Engineer: The surface this binder covers is a largely hydrophobic helical stretch near the target's N-terminus, together with a neighbouring strand and loops. The target is a maltose/galactoside acetyltransferase domain-containing protein from Bacteroidales, possibly just one domain of it.

Target sequence: MRKLFYVFYTCWIRKNFKQMNGIVKSPIFLCGGKYISIGQNTIIGRNVCLQCWDKYKNESFYPELSIGHNSSVRDDGHITCCNKILIGNGVRIGPKVLITDNSHGASTRELLELNPIERPLFSKGPVIIEDNVWIGEKASIMPNVKIGKGAIIGANSVVTKDVSSYSIVGGNPARVLKQL

Starting binder, 73 residues: SDNPIYFDGEDFDPEEFKKIFELLLGKNPEKAYKRLKKIIEKYAKKVSPEIYEMMKDFLKEFKEDPNIFLKYV

The two are predicted to dock like this:
């Protein structure tokens, strides 16, 4: 029974997290787990990548990644943090979703002269996902975005701006489809 | 800073862990420990030295407090 296996798996790896009160389905790719807190009854799906960068090249960061209670990150999700990503309670994150508070560098002429891999890591601002948000499969949540309580993010959407509570957004870039 | 760690779980047989859980519910933690130790030793050659040390640390913790799994049930 794979459910019991995930209990043992989670117990085995739990000390690699700041706090792990949920369940991790194997396998997981983990970077900077000492900055990552996972609430009770939260499920991290298979092949999820959770990254907190406290250093990149010659720069230091103070990342915080937290996921509240009764939430989920479905299979193949990727959350990458160098600043702050706060995910609330009852949040459902669909498969293959990207959540990032960072990118490689500001868009200046000097930085664009560099090979992309040599550009520094930069965060425009935190990502805040409030309670009971539902993020559809393959959506991307970009830096400096607050998603209000109960919002719905359509599949394959690219969210570049704040999303009001109880609204439905979709598309690339995402726009309001309905305000409830 | 921490190096990235990939925690593979695909080589484990879930049915071996089912028996450990049954032994814990039946209040037989010594047999549960012996089974877990055997599983970990089986995987010693299949994982990196770093991962194996983490498994051994977990085995020691389990011996001292077998009820750690029950907190997640």
């Amino acid at each position: 029974m794979r459910k019991l296996f995930y209990v043992f798996y989670t117990c085995w790896i739990r000390k690699n997290f700041k706090q792990m009160n949920g369940i991790v389905k194997s396998p997981i790719f983990l970077c900077g787990g000492k900055y990552i807190s996972i609430g009770q009854n939260t499920i991290i799906g298979r092949n999820v990548c959770l990254q907190c960068w406290d250093k990149y090249k010659n720069e230091s960061f103070y990342p915080e990644l937290s996921i509240g209670h009764n939430s989920s990150v479905r299979d193949d999700g990727h959350i990458t943090c160098c600043n702050k990503i706060l995910i609330g309670n009852g949040v459902r994150i669909g498969p293959k979703v990207l959540i990032t508070d960072n990118s490689h560098g500001a868009s200046t002429r000097e930085l664009l002269e560099l090979n992309p891999i040599e550009r520094p890591l930069f965060s425009k601002g935190p990502v805040i996902i409030e309670d009971n948000v539902w993020i559809g499969e393959k959506a991307s949540i970009m830096p400096n975005v607050k998603i209000g309580k109960g919002a719905i993010i359509g599949a394959n959407s690219v969210v570049t701006k704040d999303v009001s509570s109880y609204s439905i957004v979709g598309g690339n870039p995402a726009r309001v489809l309905k305000q409830l | 800073s921490d190096n990235p760690i990939y925690f593979d779980g695909e080589d484990f047989d879930p049915e071996e862990f089912k028996k450990i859980f049954e032994l814990l519910l039946g209040k037989n933690p010594e047999k549960a420990y012996k089974r877990l130790k055997k599983i970990i030793e089986k995987y010693a050659k299949k994982v990196s030295p770093e991962i194996y040390e983490m498994m051994k640390d977990f085995l020691k913790e389990f011996k001292e407090d077998p009820n750690i799994f029950l907190k997640y049930v």

Analyst: The binder pairs a strand with the target's and lays helices against that stretch. Every structure and change in binding here is predicted, not measured. Each round is compared with the reference, the best design so far.

Engineer: The first round is I68T, in the binder's fourth helix, where isoleucine only grazes the target's C11 and R14. What happens?

Analyst: It comes out far behind in the prediction, with no reliable placement on the target. Such light contacts don't explain that; perhaps the smaller, more polar threonine supports the helix less well.

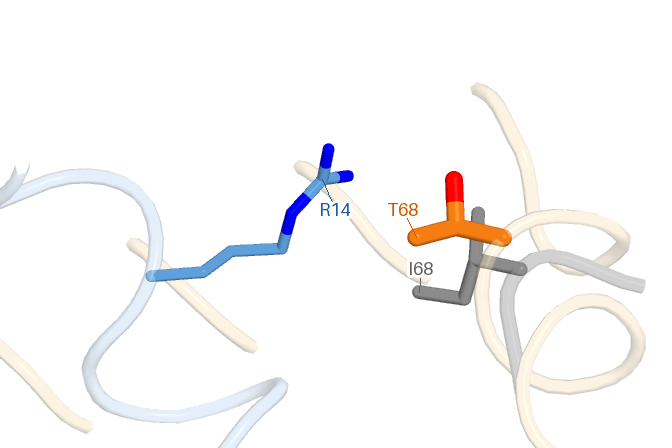
I68T beside the target's R14, with the old side chain gray, the new one orange and target residues blue. Only one of the repeated predictions is pictured each time, with dashes for its possible hydrogen bonds; some don't hold up in repeat predictions, and the text doesn't count them.

Engineer: What about F17L? That phenylalanine, in the binder's first helix, rests against the target's F5 and F8.

Analyst: The leucine version comes out behind in the prediction, and its pose is uncertain. Leucine is hydrophobic too, but probably cannot replace a broad ring between aromatic neighbours.

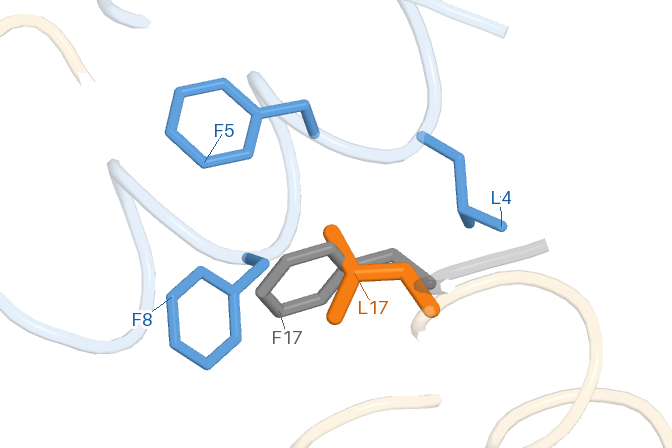
F17L with the target's L4, F5 and F8.

Engineer: I51W changes a third-helix isoleucine that touches the target's W12. How does it fare?

Analyst: The prediction puts it far behind. No dependable complex emerges, possibly because the much bulkier tryptophan lacks room there.

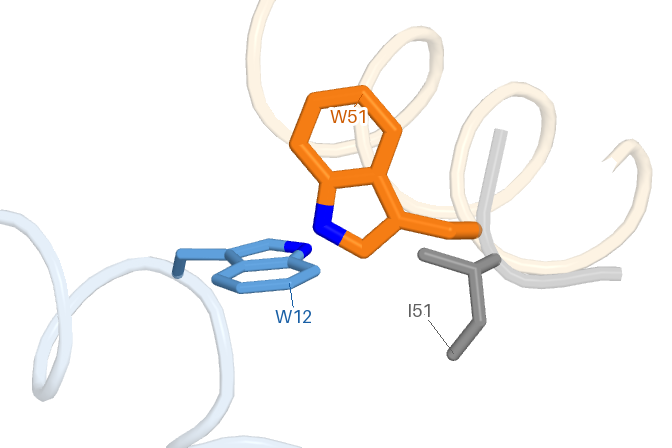
I51W, overlaid on the earlier design's pose, with the target's W12.

Engineer: In the same helix, the binder's F58 lies against the target's C11 and W12. What does F58H do?

Analyst: It comes out far behind in the prediction, without a trustworthy pose. Histidine keeps a ring, but a smaller, more polar one that likely suits this greasy patch poorly.

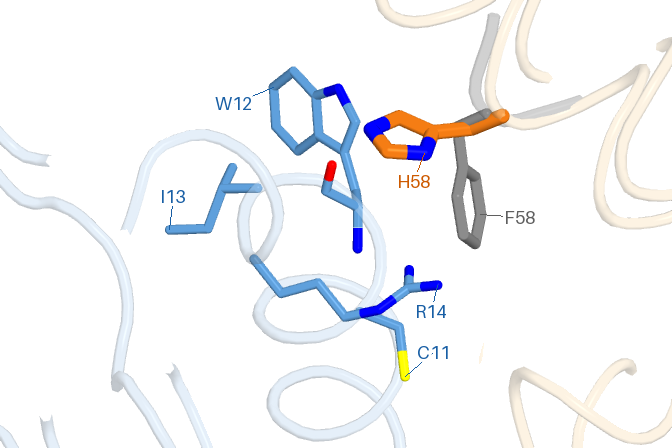
F58H with the target's C11, W12, I13 and R14.

Engineer: Next, Y6K and F7Y together, in the binder's strand. Y6 touches the target's P27 and F29. F7 sits among the target's Y9, W12, I13, N16, I28 and L30, with backbone hydrogen bonds to Y9 and I28.

Analyst: The pair lands far behind in the prediction, with no clear docking. Lysine removes an aromatic face, and tyrosine pushes a hydroxyl into mostly nonpolar surroundings. Either could be responsible.

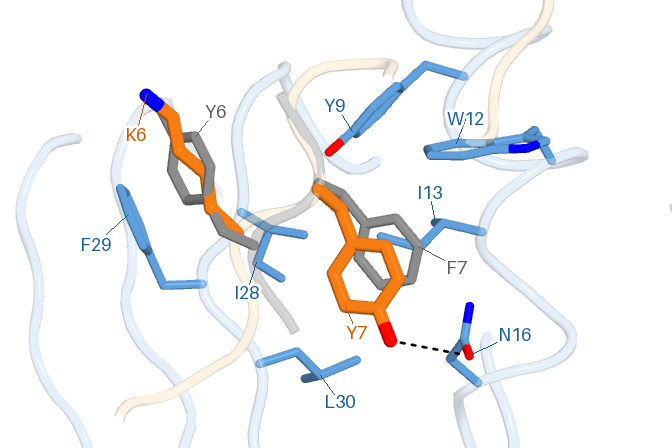
Y6K and F7Y with target residues including Y9, W12, I28 and F29.

Engineer: And D2N with F69V? The binder's loop residue D2 touches the target's K34, while F69, in the fourth helix, meets the target's V7, F8 and C11.

Analyst: This comes out far ahead in the prediction and becomes the reference. N2 contacts and hydrogen-bonds to the target's D54. V69 keeps only the target's F8, while the binder's Y72 gains the target's V7. Losing a negative charge may ease the approach to D54, and valine may let the helix settle differently, but the credit cannot be divided.

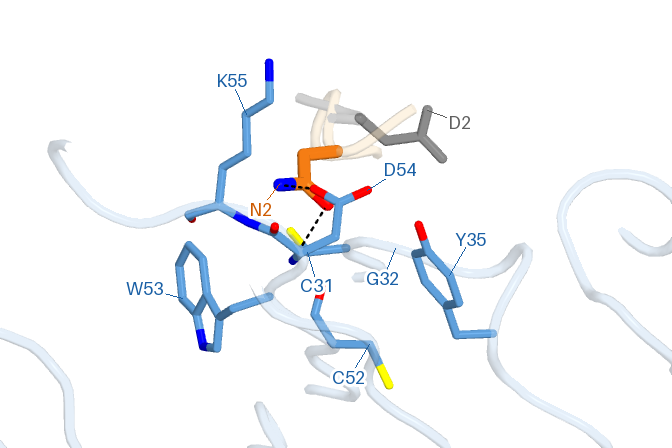
D2N with target residues including C31, W53, D54 and K55.

Engineer: On that background, P4Q edits a strand proline that now touches the target's F29. Where does it land?

Analyst: Ahead in the prediction, so the reference now carries D2N, F69V and P4Q. Q4 lies against the target's C31. The binder's I5 gains side-chain contact with the target's L30, its D57 a salt bridge to K15, and its Y72 contact with N21. Replacing proline plausibly frees the strand to fit better.

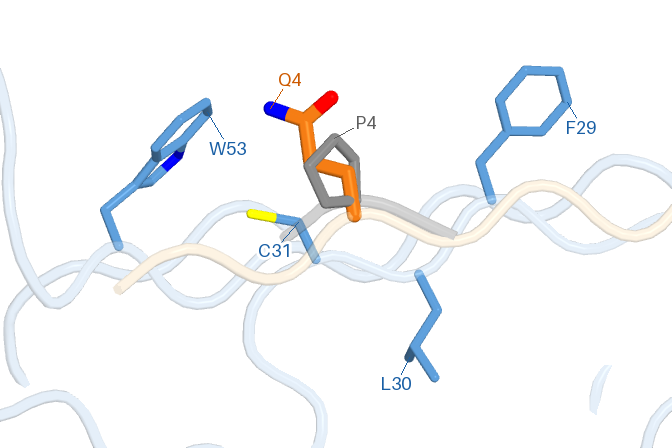
P4Q with the target's F29, L30, C31 and W53.

Engineer: Now F7Y with E15K. The binder's F7 nestles against the target's Y9, W12 and I13, and first-helix E15 only brushes the target's M1.

Analyst: They come out far behind in the prediction, and the pose is unresolved. F7Y is common to two poor results, which casts suspicion on its hydroxyl, though the charge reversal could also matter.

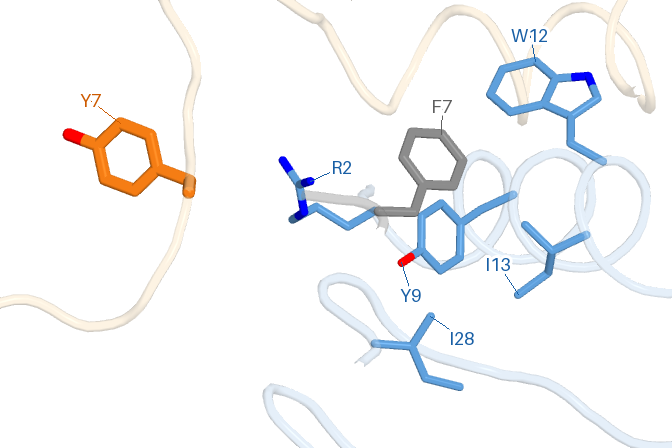
F7Y, overlaid on the earlier design's pose, with target residues including Y9, W12 and I13.

Engineer: What about F7M with F17N? F7 occupies that same pocket, and the binder's F17 now touches the target's F5, F8 and W12.

Analyst: In the prediction this falls far behind, with no credible placement. Flexible methionine and small, polar asparagine each remove a ring from an aromatic cluster, a likely cost that can't be pinned on either alone.

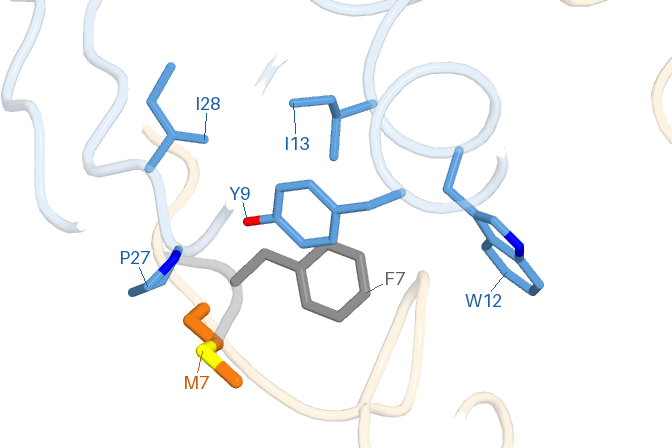
F7M with the target's Y9, W12, I13, P27 and I28.

Engineer: Then Y72F, in the binder's fourth helix. The tyrosine touches the target's V7, T10, C11, R14, N21 and I23, and hydrogen-bonds to its M20 backbone.

Analyst: It comes out about level in the prediction, so the reference stays. Phenylalanine retains the target's V7, C11, R14 and I23 but loses the hydrogen bond, and the binder's E10 loses its bond to the target's S26. The hydroxyl appears dispensable.

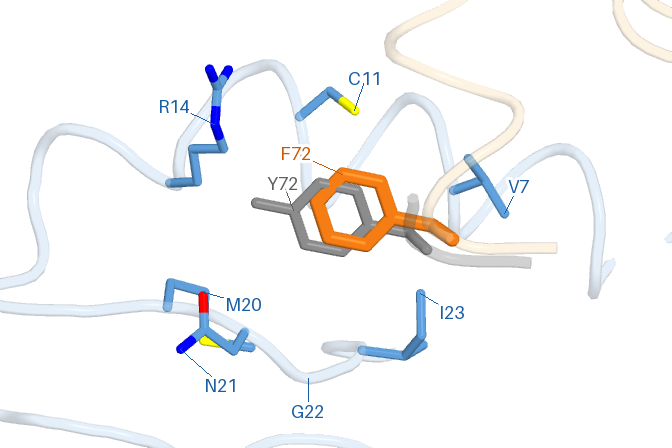
Y72F with target residues including V7, C11, R14, M20 and I23.

Engineer: How do D8E and E15I do? The binder's loop residue D8 skims the target's Y9, S26 and P27, and E15 skims its M1.

Analyst: Together they come out far behind in the prediction. E8 just grazes the target's Y9, and I15 finds no lasting partner. The binder's I5 loses side-chain contact with the target's N16 and L30, and its E10 loses S26. The strand and loop may shift, but the edited residues' own contacts explain little.

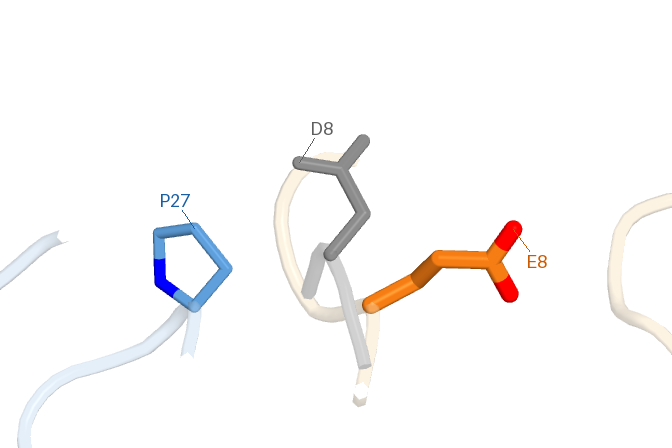
D8E beside the target's P27.

Engineer: M55K changes a third-helix methionine lying against the target's W12. What follows?

Analyst: The prediction leaves it far behind. Lysine still touches W12 and even hydrogen-bonds to its backbone, but the binder's E10 loses the target's S26 and R46, and its D57 loses K15. One new bond probably cannot repay placing a charge in a hydrophobic patch.

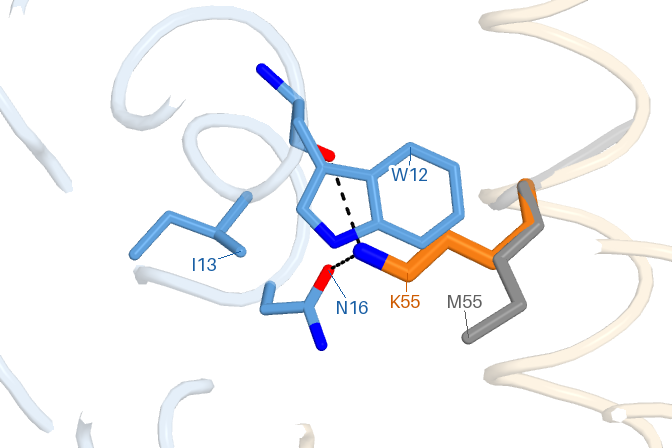
M55K, with the old binder overlaid on the new pose, near the target's W12, I13 and N16.

Engineer: And P14T? That proline, in the binder's first helix, meets the target's M1 and R2.

Analyst: It comes out far behind in the prediction. Threonine touches the target's R2 and F5. The binder's I51 gains the target's W12, and its I68 and V69 gain C11, but its F12 and F17 lose W12 and its E10 loses S26. Proline's rigidity may keep those rings in position.

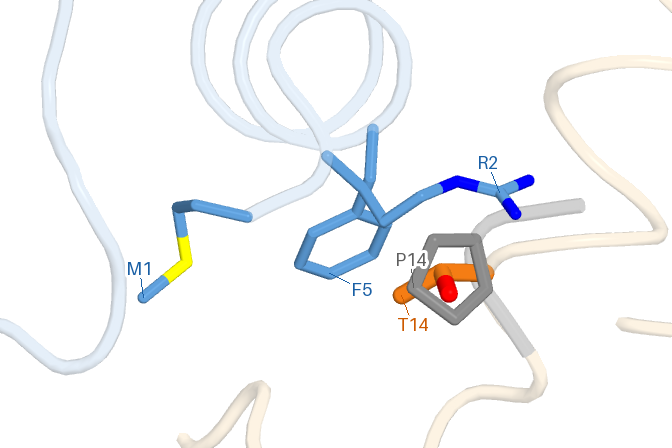
P14T with the target's M1, R2 and F5.

Engineer: What of M54I, where the third-helix methionine reaches the target's I13 and N16?

Analyst: That one is behind in the prediction. Isoleucine touches the target's W12 instead, and the binder's I5 loses side-chain contact with the target's L30. A shorter, branched side chain probably lacks the reach.

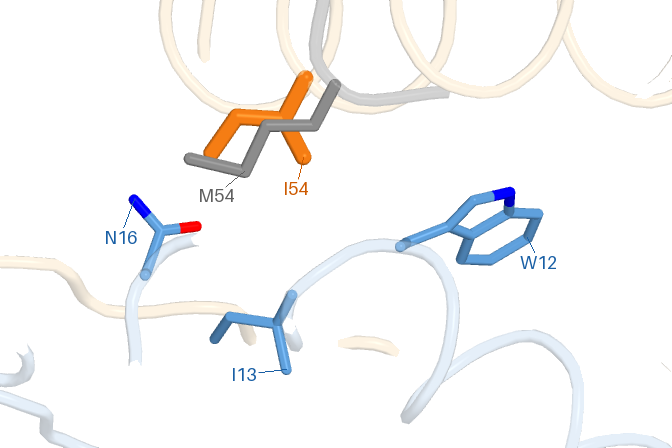
M54I with the target's W12, I13 and N16.

Engineer: Next come N2T and I20D. The binder's N2 touches the target's C31 and W53 and hydrogen-bonds to the backbone of its D54 and K55. First-helix I20 touches the target's F8.

Analyst: They come out far behind in the prediction, with no settled pose. Threonine may miss the amide's bonds, and aspartate puts a charge beside a hydrophobic ring; their effects aren't separable.

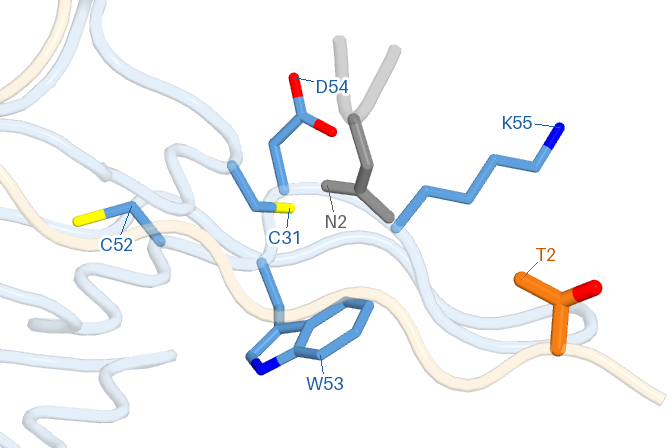
N2T, overlaid on the earlier design's pose, with the target's C31, C52, W53, D54 and K55.

Engineer: And F17L with V73A? The binder's F17 contacts the target's F5, F8 and W12, while its terminal V73 hardly reaches the target's V7.

Analyst: Far behind in the prediction. L17 keeps the target's F5 and F8 but loses W12, and A73 still skims V7. The binder's I51 gains the target's W12 and its I68 gains C11, yet its F12 loses W12 and its E10 loses S26 and R46. This fits the earlier F17L result, though V73A may contribute.

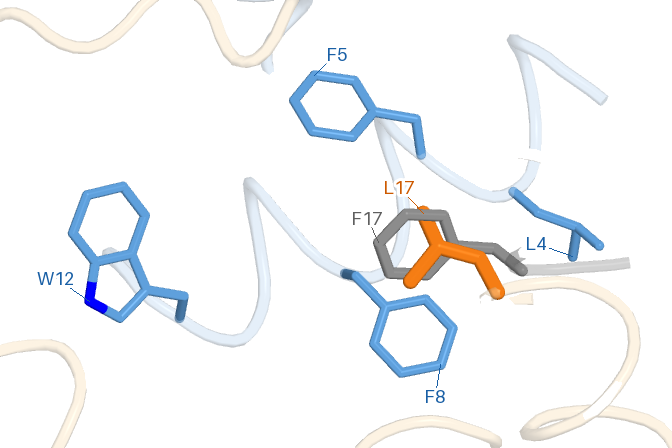
F17L with the target's L4, F5, F8 and W12.

Engineer: Which design is best overall?

Analyst: The one carrying D2N, P4Q and F69V. It comes out far ahead of the start in the prediction, with a confidently modelled interface.

Final binder: SNNQIYFDGEDFDPEEFKKIFELLLGKNPEKAYKRLKKIIEKYAKKVSPEIYEMMKDFLKEFKEDPNIVLKYV

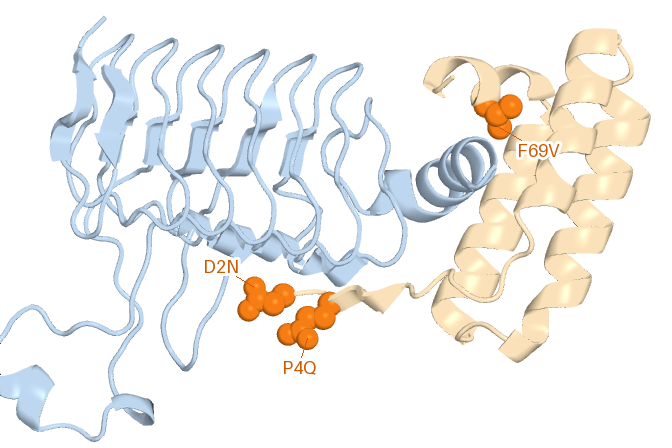
The whole final complex, target pale blue and binder pale orange, with side chains that differ from the start as orange spheres.

Engineer: So what does this target want from a binder?

Analyst: The predictions favor hydrophobic cover for the target's F5, F8, C11 and W12: phenylalanine at binder positions 17 and 58, methionine at 54 and 55, and probably phenylalanine at 7, though that was never edited alone. Binder position 72 takes either tyrosine or phenylalanine, while 14 favors proline, and 51 and 68 favor their isoleucines.

They also favor a strand paired with the target's I28 and L30, with glutamine over proline at binder position 4, and asparagine at 2 together with valine at 69. Around the rim, the best design forms salt bridges from its E10, D57 and E61 to the target's R46, K15 and R14. The things to avoid are polar or charged side chains in the hydrophobic centre, extra bulk at binder position 51, and edits that win a contact while pulling the binder's rings off the target's W12.